# Mutating a nanobody against a Bacillota STAS domain protein

The nanobody covered a patch of the target made of largely hydrophobic strand residues, bordered by a helix bearing both aliphatic and charged side chains and by loops that included acidic residues. The target was an anti-sigma-factor antagonist (STAS) domain protein from Bacillota. All structures and binding outcomes here were computed, and none came from an assay.

Target sequence: MSSRVPILKVDDYWVVAIEETLHDQSVIQFKEELLHNITGVAGKGLVIDISALEVVDSFVTRVLIEISRLAELLGLPFVLTGIKPAVAITLTEMGLDLRGMATALNLQKGLDKLKNLARMEQR

Starting nanobody (VHH) sequence: QVQLQESGGGLVQAGGSLRLSCAASGNSFLGYLMGWYRQAPGKEREFVAAIFSSGSTLYADSVKGRFTISRDNAKNTVYLQMNSLKPEDTAVYYCASMDRGYWGQGTQVTVSS

Folding the sequences together gives this model.
Amino acid sequence: MSSRVPILKVDDYWVVAIEETLHDQSVIQFKEELLHNITGVAGKGLVIDISALEVVDSFVTRVLIEISRLAELLGLPFVLTGIKPAVAITLTEMGLDLRGMATALNLQKGLDKLKNLARMEQR
Amino acid sequence: QVQLQESGGGLVQAGGSLRLSCAASGNSFLGYLMGWYRQAPGKEREFVAAIFSSGSTLYADSVKGRFTISRDNAKNTVYLQMNSLKPEDTAVYYCASMDRGYWGQGTQVTVSS
């Protein structure tokens, strides 16, 4: 039975952690749900944590690329967190440009990074 | 079928501490995303803290620096250490497996001024 990827809203920030046992249909459902949320409901930023992933495939990588590009188009600050070294190599080989992407060591630091950016813009 | 049972609630003076526990039962381990929510009378349930199987944690701003969530996967238990308690922390606290959609029945925390 497919598990769902929960999408949390914490202090007006969207927060997602992706677990290793995703199936293609679950990834599609997650992408559709997330895109619906970030295009339809106001939020201050998005954090996606992948620290639980030991490996990534091209399907998950493509979804991450799509989310990153949509967040950029919407002006929604986006941070990818918990990227293990082997996973970083695989993501880069599959076409995710980590050089232009905000990253953080872990989920809380990613959320803090987004909150600090918001404070600087607000005064 | 998984059931979550909270414990450790009670009455405490402002400035005091409590440690909440949430034990999972059934044929499975804790979910990969465990959390605590709270609900005061007449208010909507609000997020307090979450912990992932990786050990990553998140806190609402209202509790950050005062509360600590932790998990012990071997014991199938999630903890919430609550320090520097304030009357505003008075609520029923619920443990949740957010990835599976299971909720505990709640434990009352009352902080007197």

Residues are numbered sequentially along each chain, without an antibody numbering scheme. Every mutation was made in the binder, and each mutant was compared with its parent, the best design at that point.

## Tyr59Arg

Tyr59Arg, in CDR2, was predicted to be tolerated, and the starting design remained the parent. Tyr59 had made a backbone hydrogen bond to target Gln108. Such a bond need not depend on the side chain, but the mutant was modelled too uncertainly to tell whether it survived.

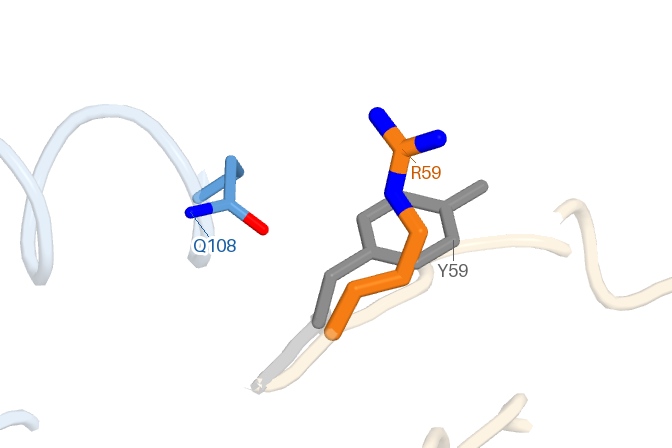
Tyr59Arg beside target Gln108, with the old side chain in gray, the new one in orange and the target in blue. Only one of the repeated predictions is pictured each time, with dashes for its possible hydrogen bonds; the discussion ignores those that don't recur across predictions.

## Asp99Leu

Asp99Leu, in CDR3, scored about level with the parent and was not kept. The aspartate had rested against target Pro6. Leucine might seem a natural partner for a proline ring, but it brought no predicted gain, and no reliable binding geometry emerged to explain why.

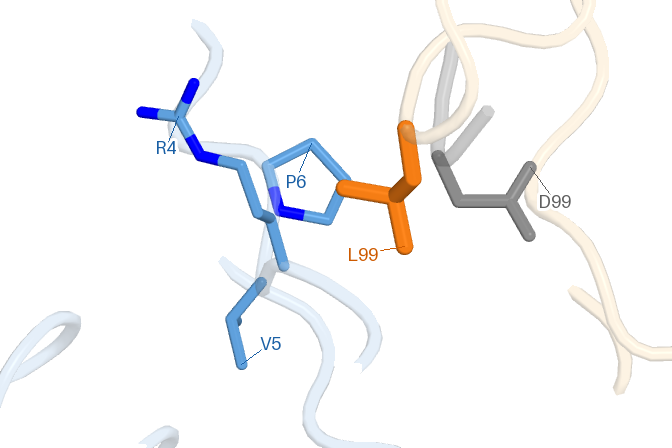
Asp99Leu overlaid on the parent's pose, near target Arg4, Val5 and Pro6.

## Thr57Tyr

The CDR2 mutation Thr57Tyr was expected neither to help nor to hurt, and was set aside. Thr57 only grazed Gln108 on the target helix, so there was probably little to lose. Where the larger ring would sit remained uncertain.

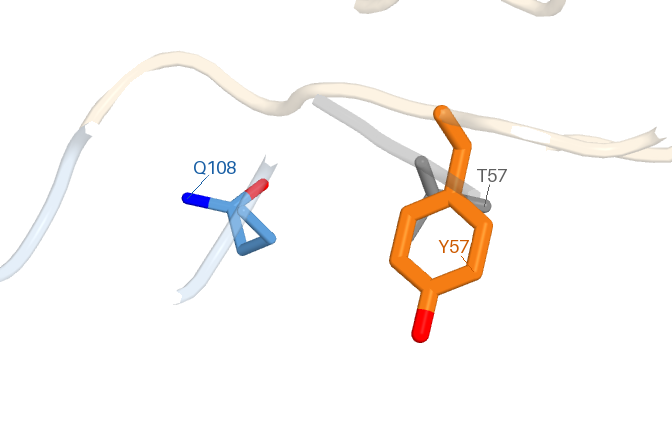
Thr57Tyr next to target Gln108.

## Leu58Thr

Leu58Thr, also in CDR2, scored about the same as the parent and was not adopted. Leu58 lay between a target strand and the helix, against Val15, Leu107, Gln108 and Leu111. Threonine's methyl group may have preserved some of that packing, although the mutant could not be placed well enough to check.

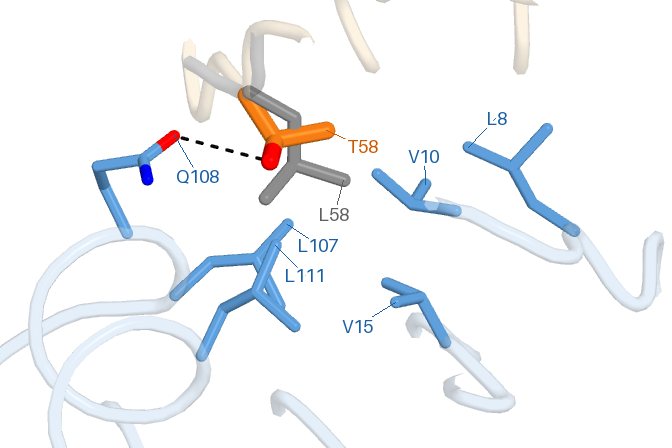
Leu58Thr among target Val15, Leu107, Gln108 and Leu111.

## Ser54Leu

Ser54Leu left predicted binding essentially unchanged, so the parent stayed. This CDR2 serine had only brushed target Ser51, whereas leucine packed against neighbouring Ala52. A small hydrophobic contact on this loop was apparently worth little by itself.

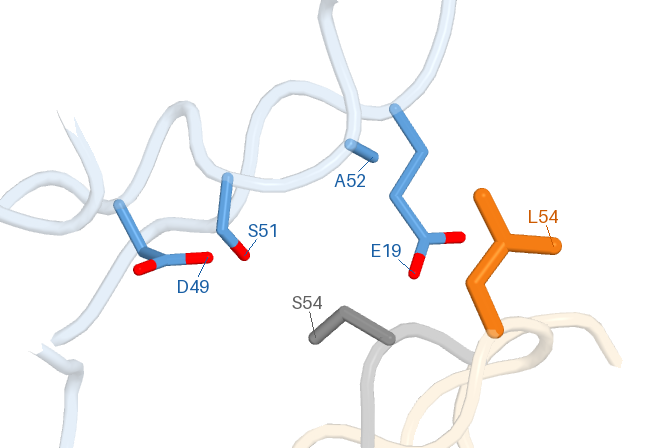
Ser54Leu with target Glu19, Asp49, Ser51 and Ala52.

## Asp99Tyr

Asp99Tyr was predicted to be tolerated, without an advantage that would carry it forward. In place of the aspartate's contact with target Pro6, tyrosine hydrogen-bonded to the backbone of Ser2 and leaned on Arg4. Binder Ser53 also gained a backbone hydrogen bond to target Glu19. Chain ends are often flexible, which may have limited the value of reaching the target's N-terminus.

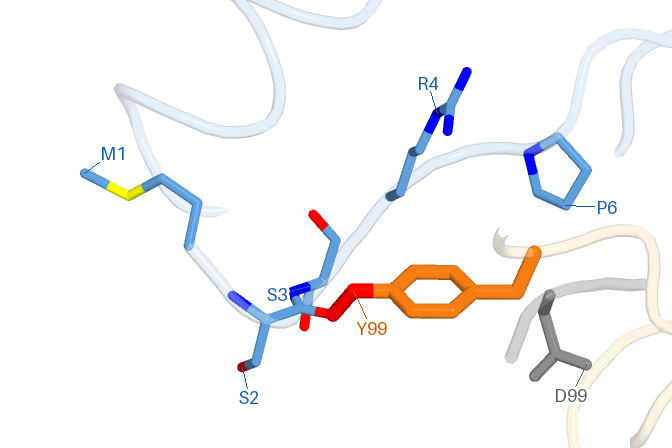
Asp99Tyr by the target's N-terminal residues, including Ser2, Arg4 and Pro6.

## Leu58Asn

Leu58Asn was predicted to weaken binding and was dropped. It replaced the leucine facing target Val15, Leu107 and Leu111 with a polar amide. No dependable pose was obtained, but an amide is costly to bury among aliphatic groups, and asparagine lacks the methyl group that may have let threonine pass.

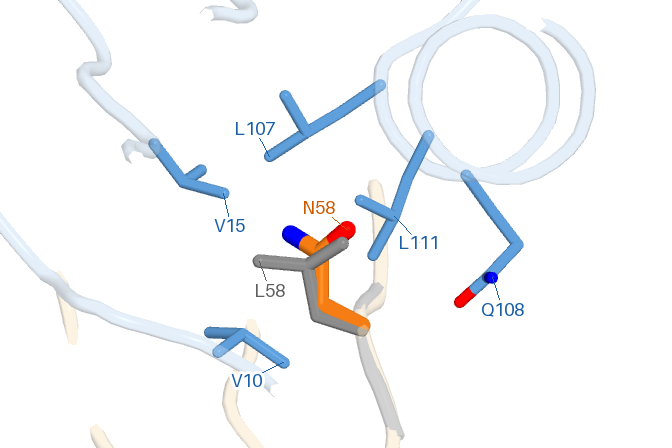
Leu58Asn superimposed on the parent's pose, with target Val10, Val15, Leu107, Gln108 and Leu111.

## Thr57Ile

Thr57Ile scored on a par with the parent and was not retained. Isoleucine, like threonine, made only glancing contact with target Gln108. The added hydrophobic surface seemed to find nothing to cover.

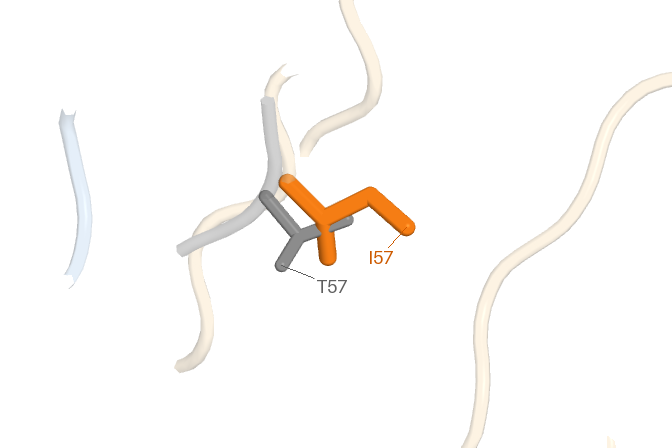
Thr57Ile, with no target residue near enough to be drawn.

## Tyr59Lys

Tyr59Lys was predicted to be neutral, and tyrosine stayed. Lysine preserved the backbone hydrogen bond to target Gln108. Together with the arginine mutant, this suggested that the position contributed through its main chain and did not need an aromatic ring.

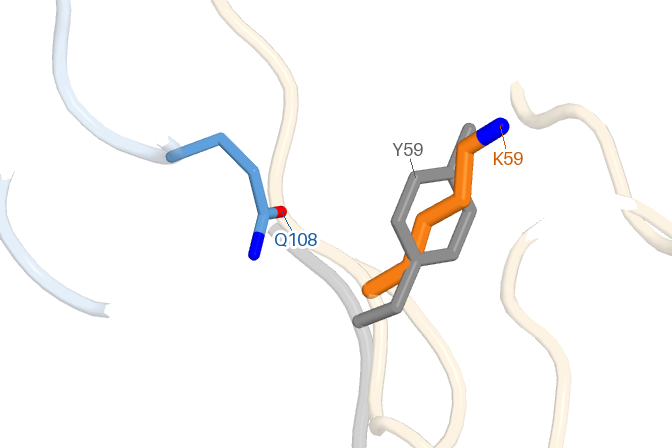
Tyr59Lys alongside target Gln108.

## Leu58Arg

Leu58Arg was expected to hurt binding and was rejected. The mutant's geometry was unresolved, but a long, charged side chain would plausibly fit poorly where leucine had met target Val15, Leu107 and Leu111. With threonine tolerated and asparagine damaging, the site appeared to accept a smaller residue more readily than a strongly polar one.

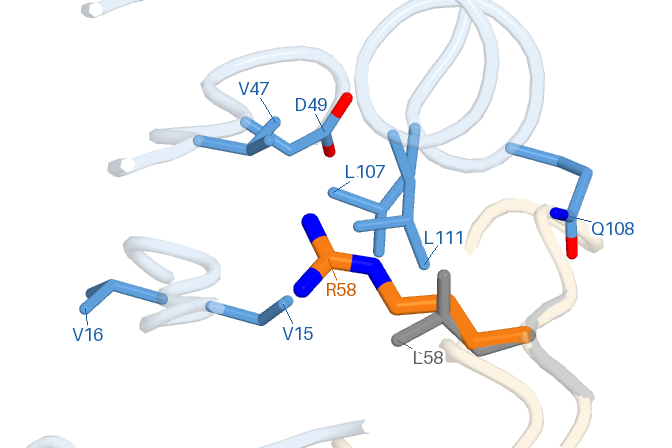
Leu58Arg laid onto the parent's pose, near target Val15, Asp49, Leu107, Gln108 and Leu111.

## Thr57Ala

Thr57Ala made no appreciable difference to predicted binding, and the parent was unchanged. Alanine skimmed target Gln108 just as threonine had. Small, branched and aromatic replacements had all scored alike, as expected of a side chain at the margin of the interface.

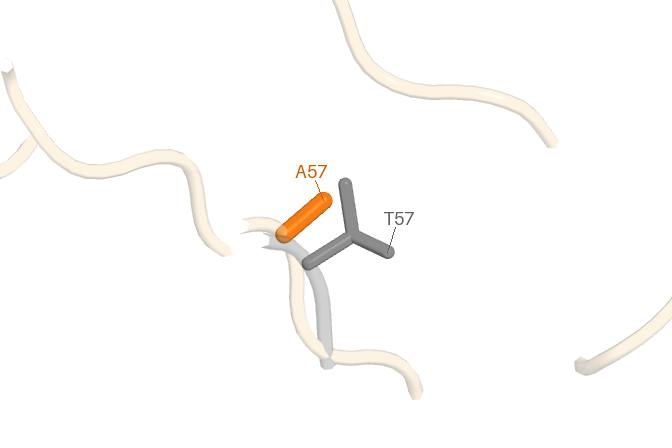
Thr57Ala, with no target residue within drawing distance.

## Tyr32Phe

Tyr32Phe, in CDR1, was predicted to be tolerated but was not taken forward. Tyrosine had lightly touched target Glu19, while phenylalanine packed against Arg4, Pro6 and Glu19. Losing the hydroxyl seemed to let the ring settle closer, and the contacts did not explain why this brought no benefit.

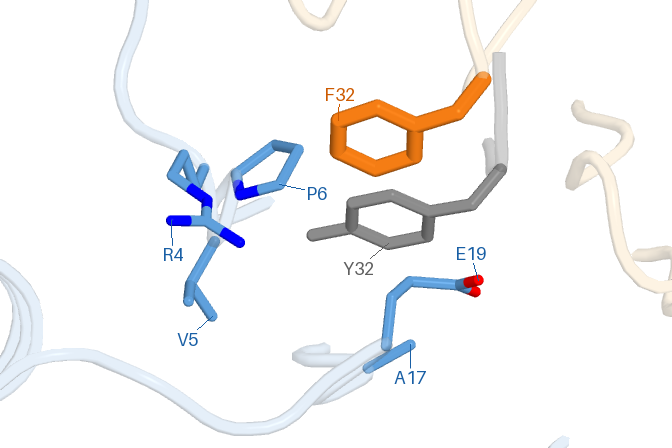
Tyr32Phe with target Arg4, Pro6, Ala17 and Glu19.

## Leu33Val

Leu33Val, in CDR1, scored far above the starting design and became the new parent. Valine packed against target Pro6 and Leu8, as leucine had. The new contacts appeared in CDR2, where binder Phe52 reached target Leu8, and binder Ser53 and Ser54 gained backbone hydrogen bonds to target Glu19.

Valine is shorter than leucine and branches closer to the backbone. It may have allowed the neighbouring loop to seat more snugly while still covering the same hydrophobic spot. On that reading, the benefit came from making room for other residues.

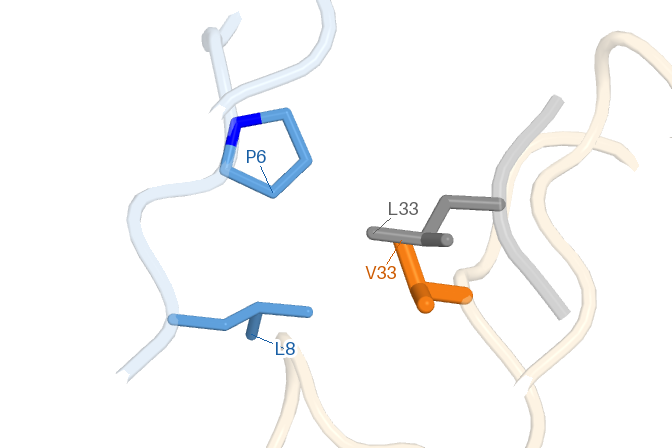
Leu33Val against target Pro6 and Leu8.

## Ser53Arg

Ser53Arg was predicted to strengthen binding and was carried forward with Val33. The CDR2 serine had held target Glu19 through both backbone and side-chain hydrogen bonds. Arginine kept the backbone bond and formed a salt bridge with target Glu20, while binder Phe52 added packing against target Val15 and Glu19. The long, positive side chain probably suited this acidic loop because it could reach a carboxylate beyond the range of serine.

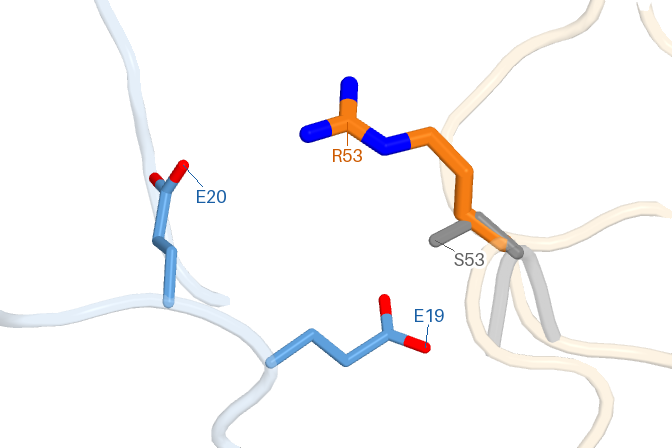
Ser53Arg facing target Glu19 and Glu20.

## Phe52Ile

Phe52Ile was predicted to impair binding severely and was discarded. From CDR2, the phenylalanine had spanned target Leu8, Val15, Ala17, Glu19 and Leu107, of which isoleucine retained only Ala17. Binder Arg53 and Ser54 lost their backbone hydrogen bonds to target Glu19, and the salt bridge to Glu20 disappeared. New packing of binder Tyr32 against Glu19 did not compensate.

Hydrophobic character alone was apparently insufficient here. The broad ring seemed both to cover the target's strand surface and to hold CDR2 in position for its polar contacts.

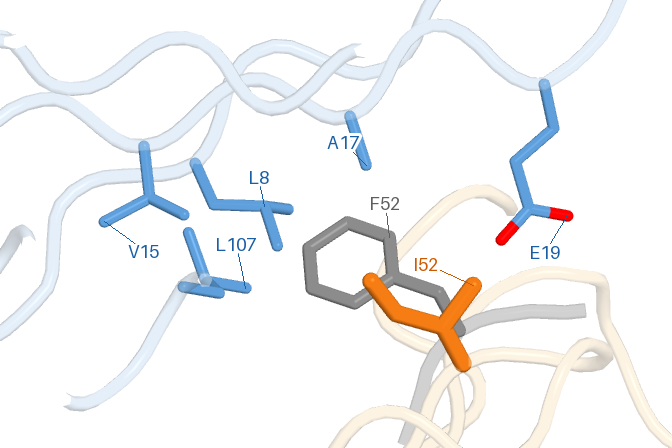
Phe52Ile over target Leu8, Val15, Ala17, Glu19 and Leu107.

## Phe29Ile

Phe29Ile, in CDR1, scored below the parent and was not kept. Neither side chain made a persistent contact with the target. Even so, binder Tyr32 lost its packing against target Pro6, binder Phe52 lost target Val15, and binder Ser56 lost a hydrogen bond to target Asp49, although binder Arg53 gained a salt bridge with Glu19. Phe29 may have supported the shape of the binding loops from within the nanobody.

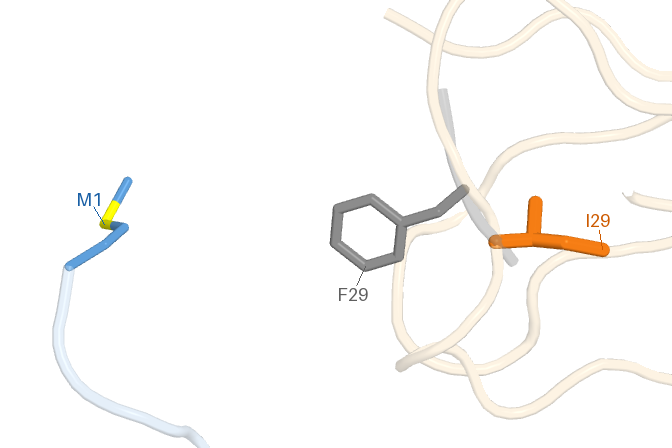
Phe29Ile with target Met1.

## Ser54Lys

Ser54Lys was predicted to improve binding and joined Val33 and Arg53 in the parent. Serine had hydrogen-bonded to target Glu19 and packed against it. Lysine kept the backbone hydrogen bond and the packing, bonded to the main chain of Glu19, and reached target Ala52. Binder Phe52 lost its contact with Glu19.

Leucine had also reached Ala52 without benefit, though in an earlier parent, so lysine's polar character was the likelier source of the gain. Its charge may have complemented the acidic loop, but no salt bridge from it was seen.

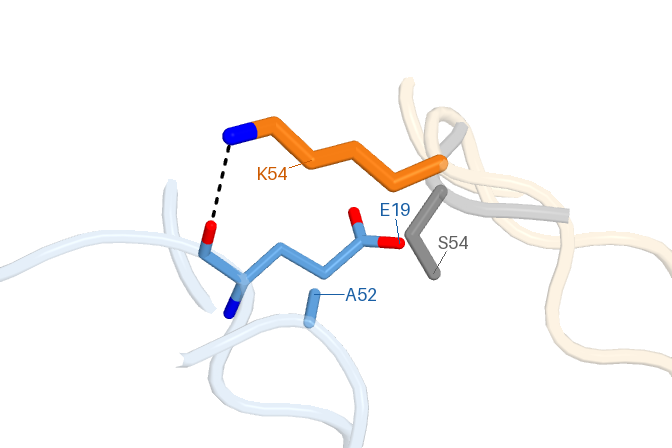
Ser54Lys beside target Glu19 and Ala52.

## Phe52Trp

Phe52Trp scored about level with the parent, and phenylalanine was retained. Tryptophan kept the packing against target Leu8, Val15, Ala17 and Leu107 and added Glu19. Set against the isoleucine mutant, this suggested that the site needed a broad aromatic side chain and that phenylalanine already supplied enough surface.

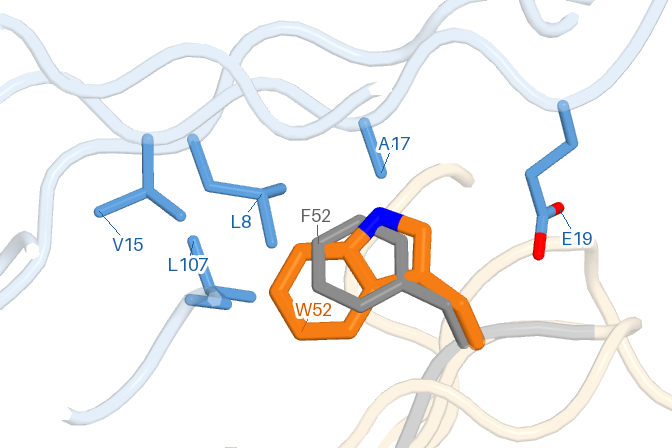
Phe52Trp over target Leu8, Val15, Ala17, Glu19 and Leu107.

## Leu33Val/Ser53Arg/Ser54Lys

The best design overall was Leu33Val/Ser53Arg/Ser54Lys. It scored far above the starting nanobody, and its interface was predicted with confidence.

Final sequence: QVQLQESGGGLVQAGGSLRLSCAASGNSFLGYVMGWYRQAPGKEREFVAAIFRKGSTLYADSVKGRFTISRDNAKNTVYLQMNSLKPEDTAVYYCASMDRGYWGQGTQVTVSS

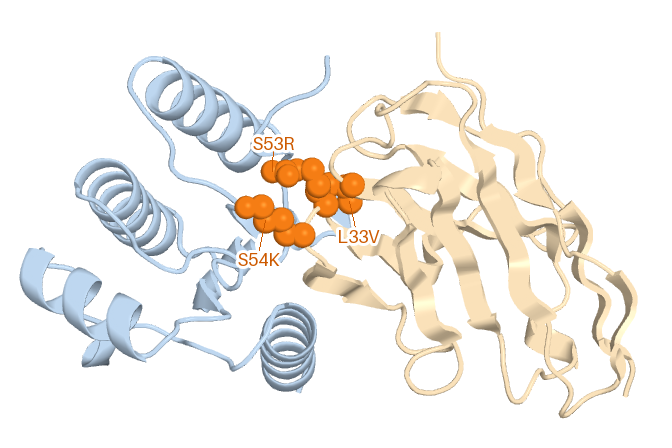
The final complex, with the target in pale blue, the binder in pale orange and the side chains changed by Leu33Val/Ser53Arg/Ser54Lys as orange spheres.

## What the predictions favored against this target

At the centre of the interface, the predictions favored well-fitted hydrophobic side chains. Binder position 52 called for an aromatic ring over target Leu8, Val15, Ala17 and Leu107. Position 33 did much better with compact valine than with leucine against target Pro6 and Leu8. Leucine at position 58 bridged the target's strands and helix, with threonine tolerated.

Beside the target's acidic Glu19 and Glu20, the predictions favored long, basic side chains at binder positions 53 and 54, together with backbone hydrogen bonding to Glu19. On the helix, binder framework residues Asp61 and Lys64 formed salt bridges with target Lys115 and Asp112, respectively, though their importance was not tested.

The changes to avoid were isoleucine in place of the ring at binder position 52, asparagine or arginine at 58, and isoleucine at 29, despite that residue's lack of steady target contact. The substitutions tried at 32, 57, 59 and 99 made little predicted difference, even when they added contacts.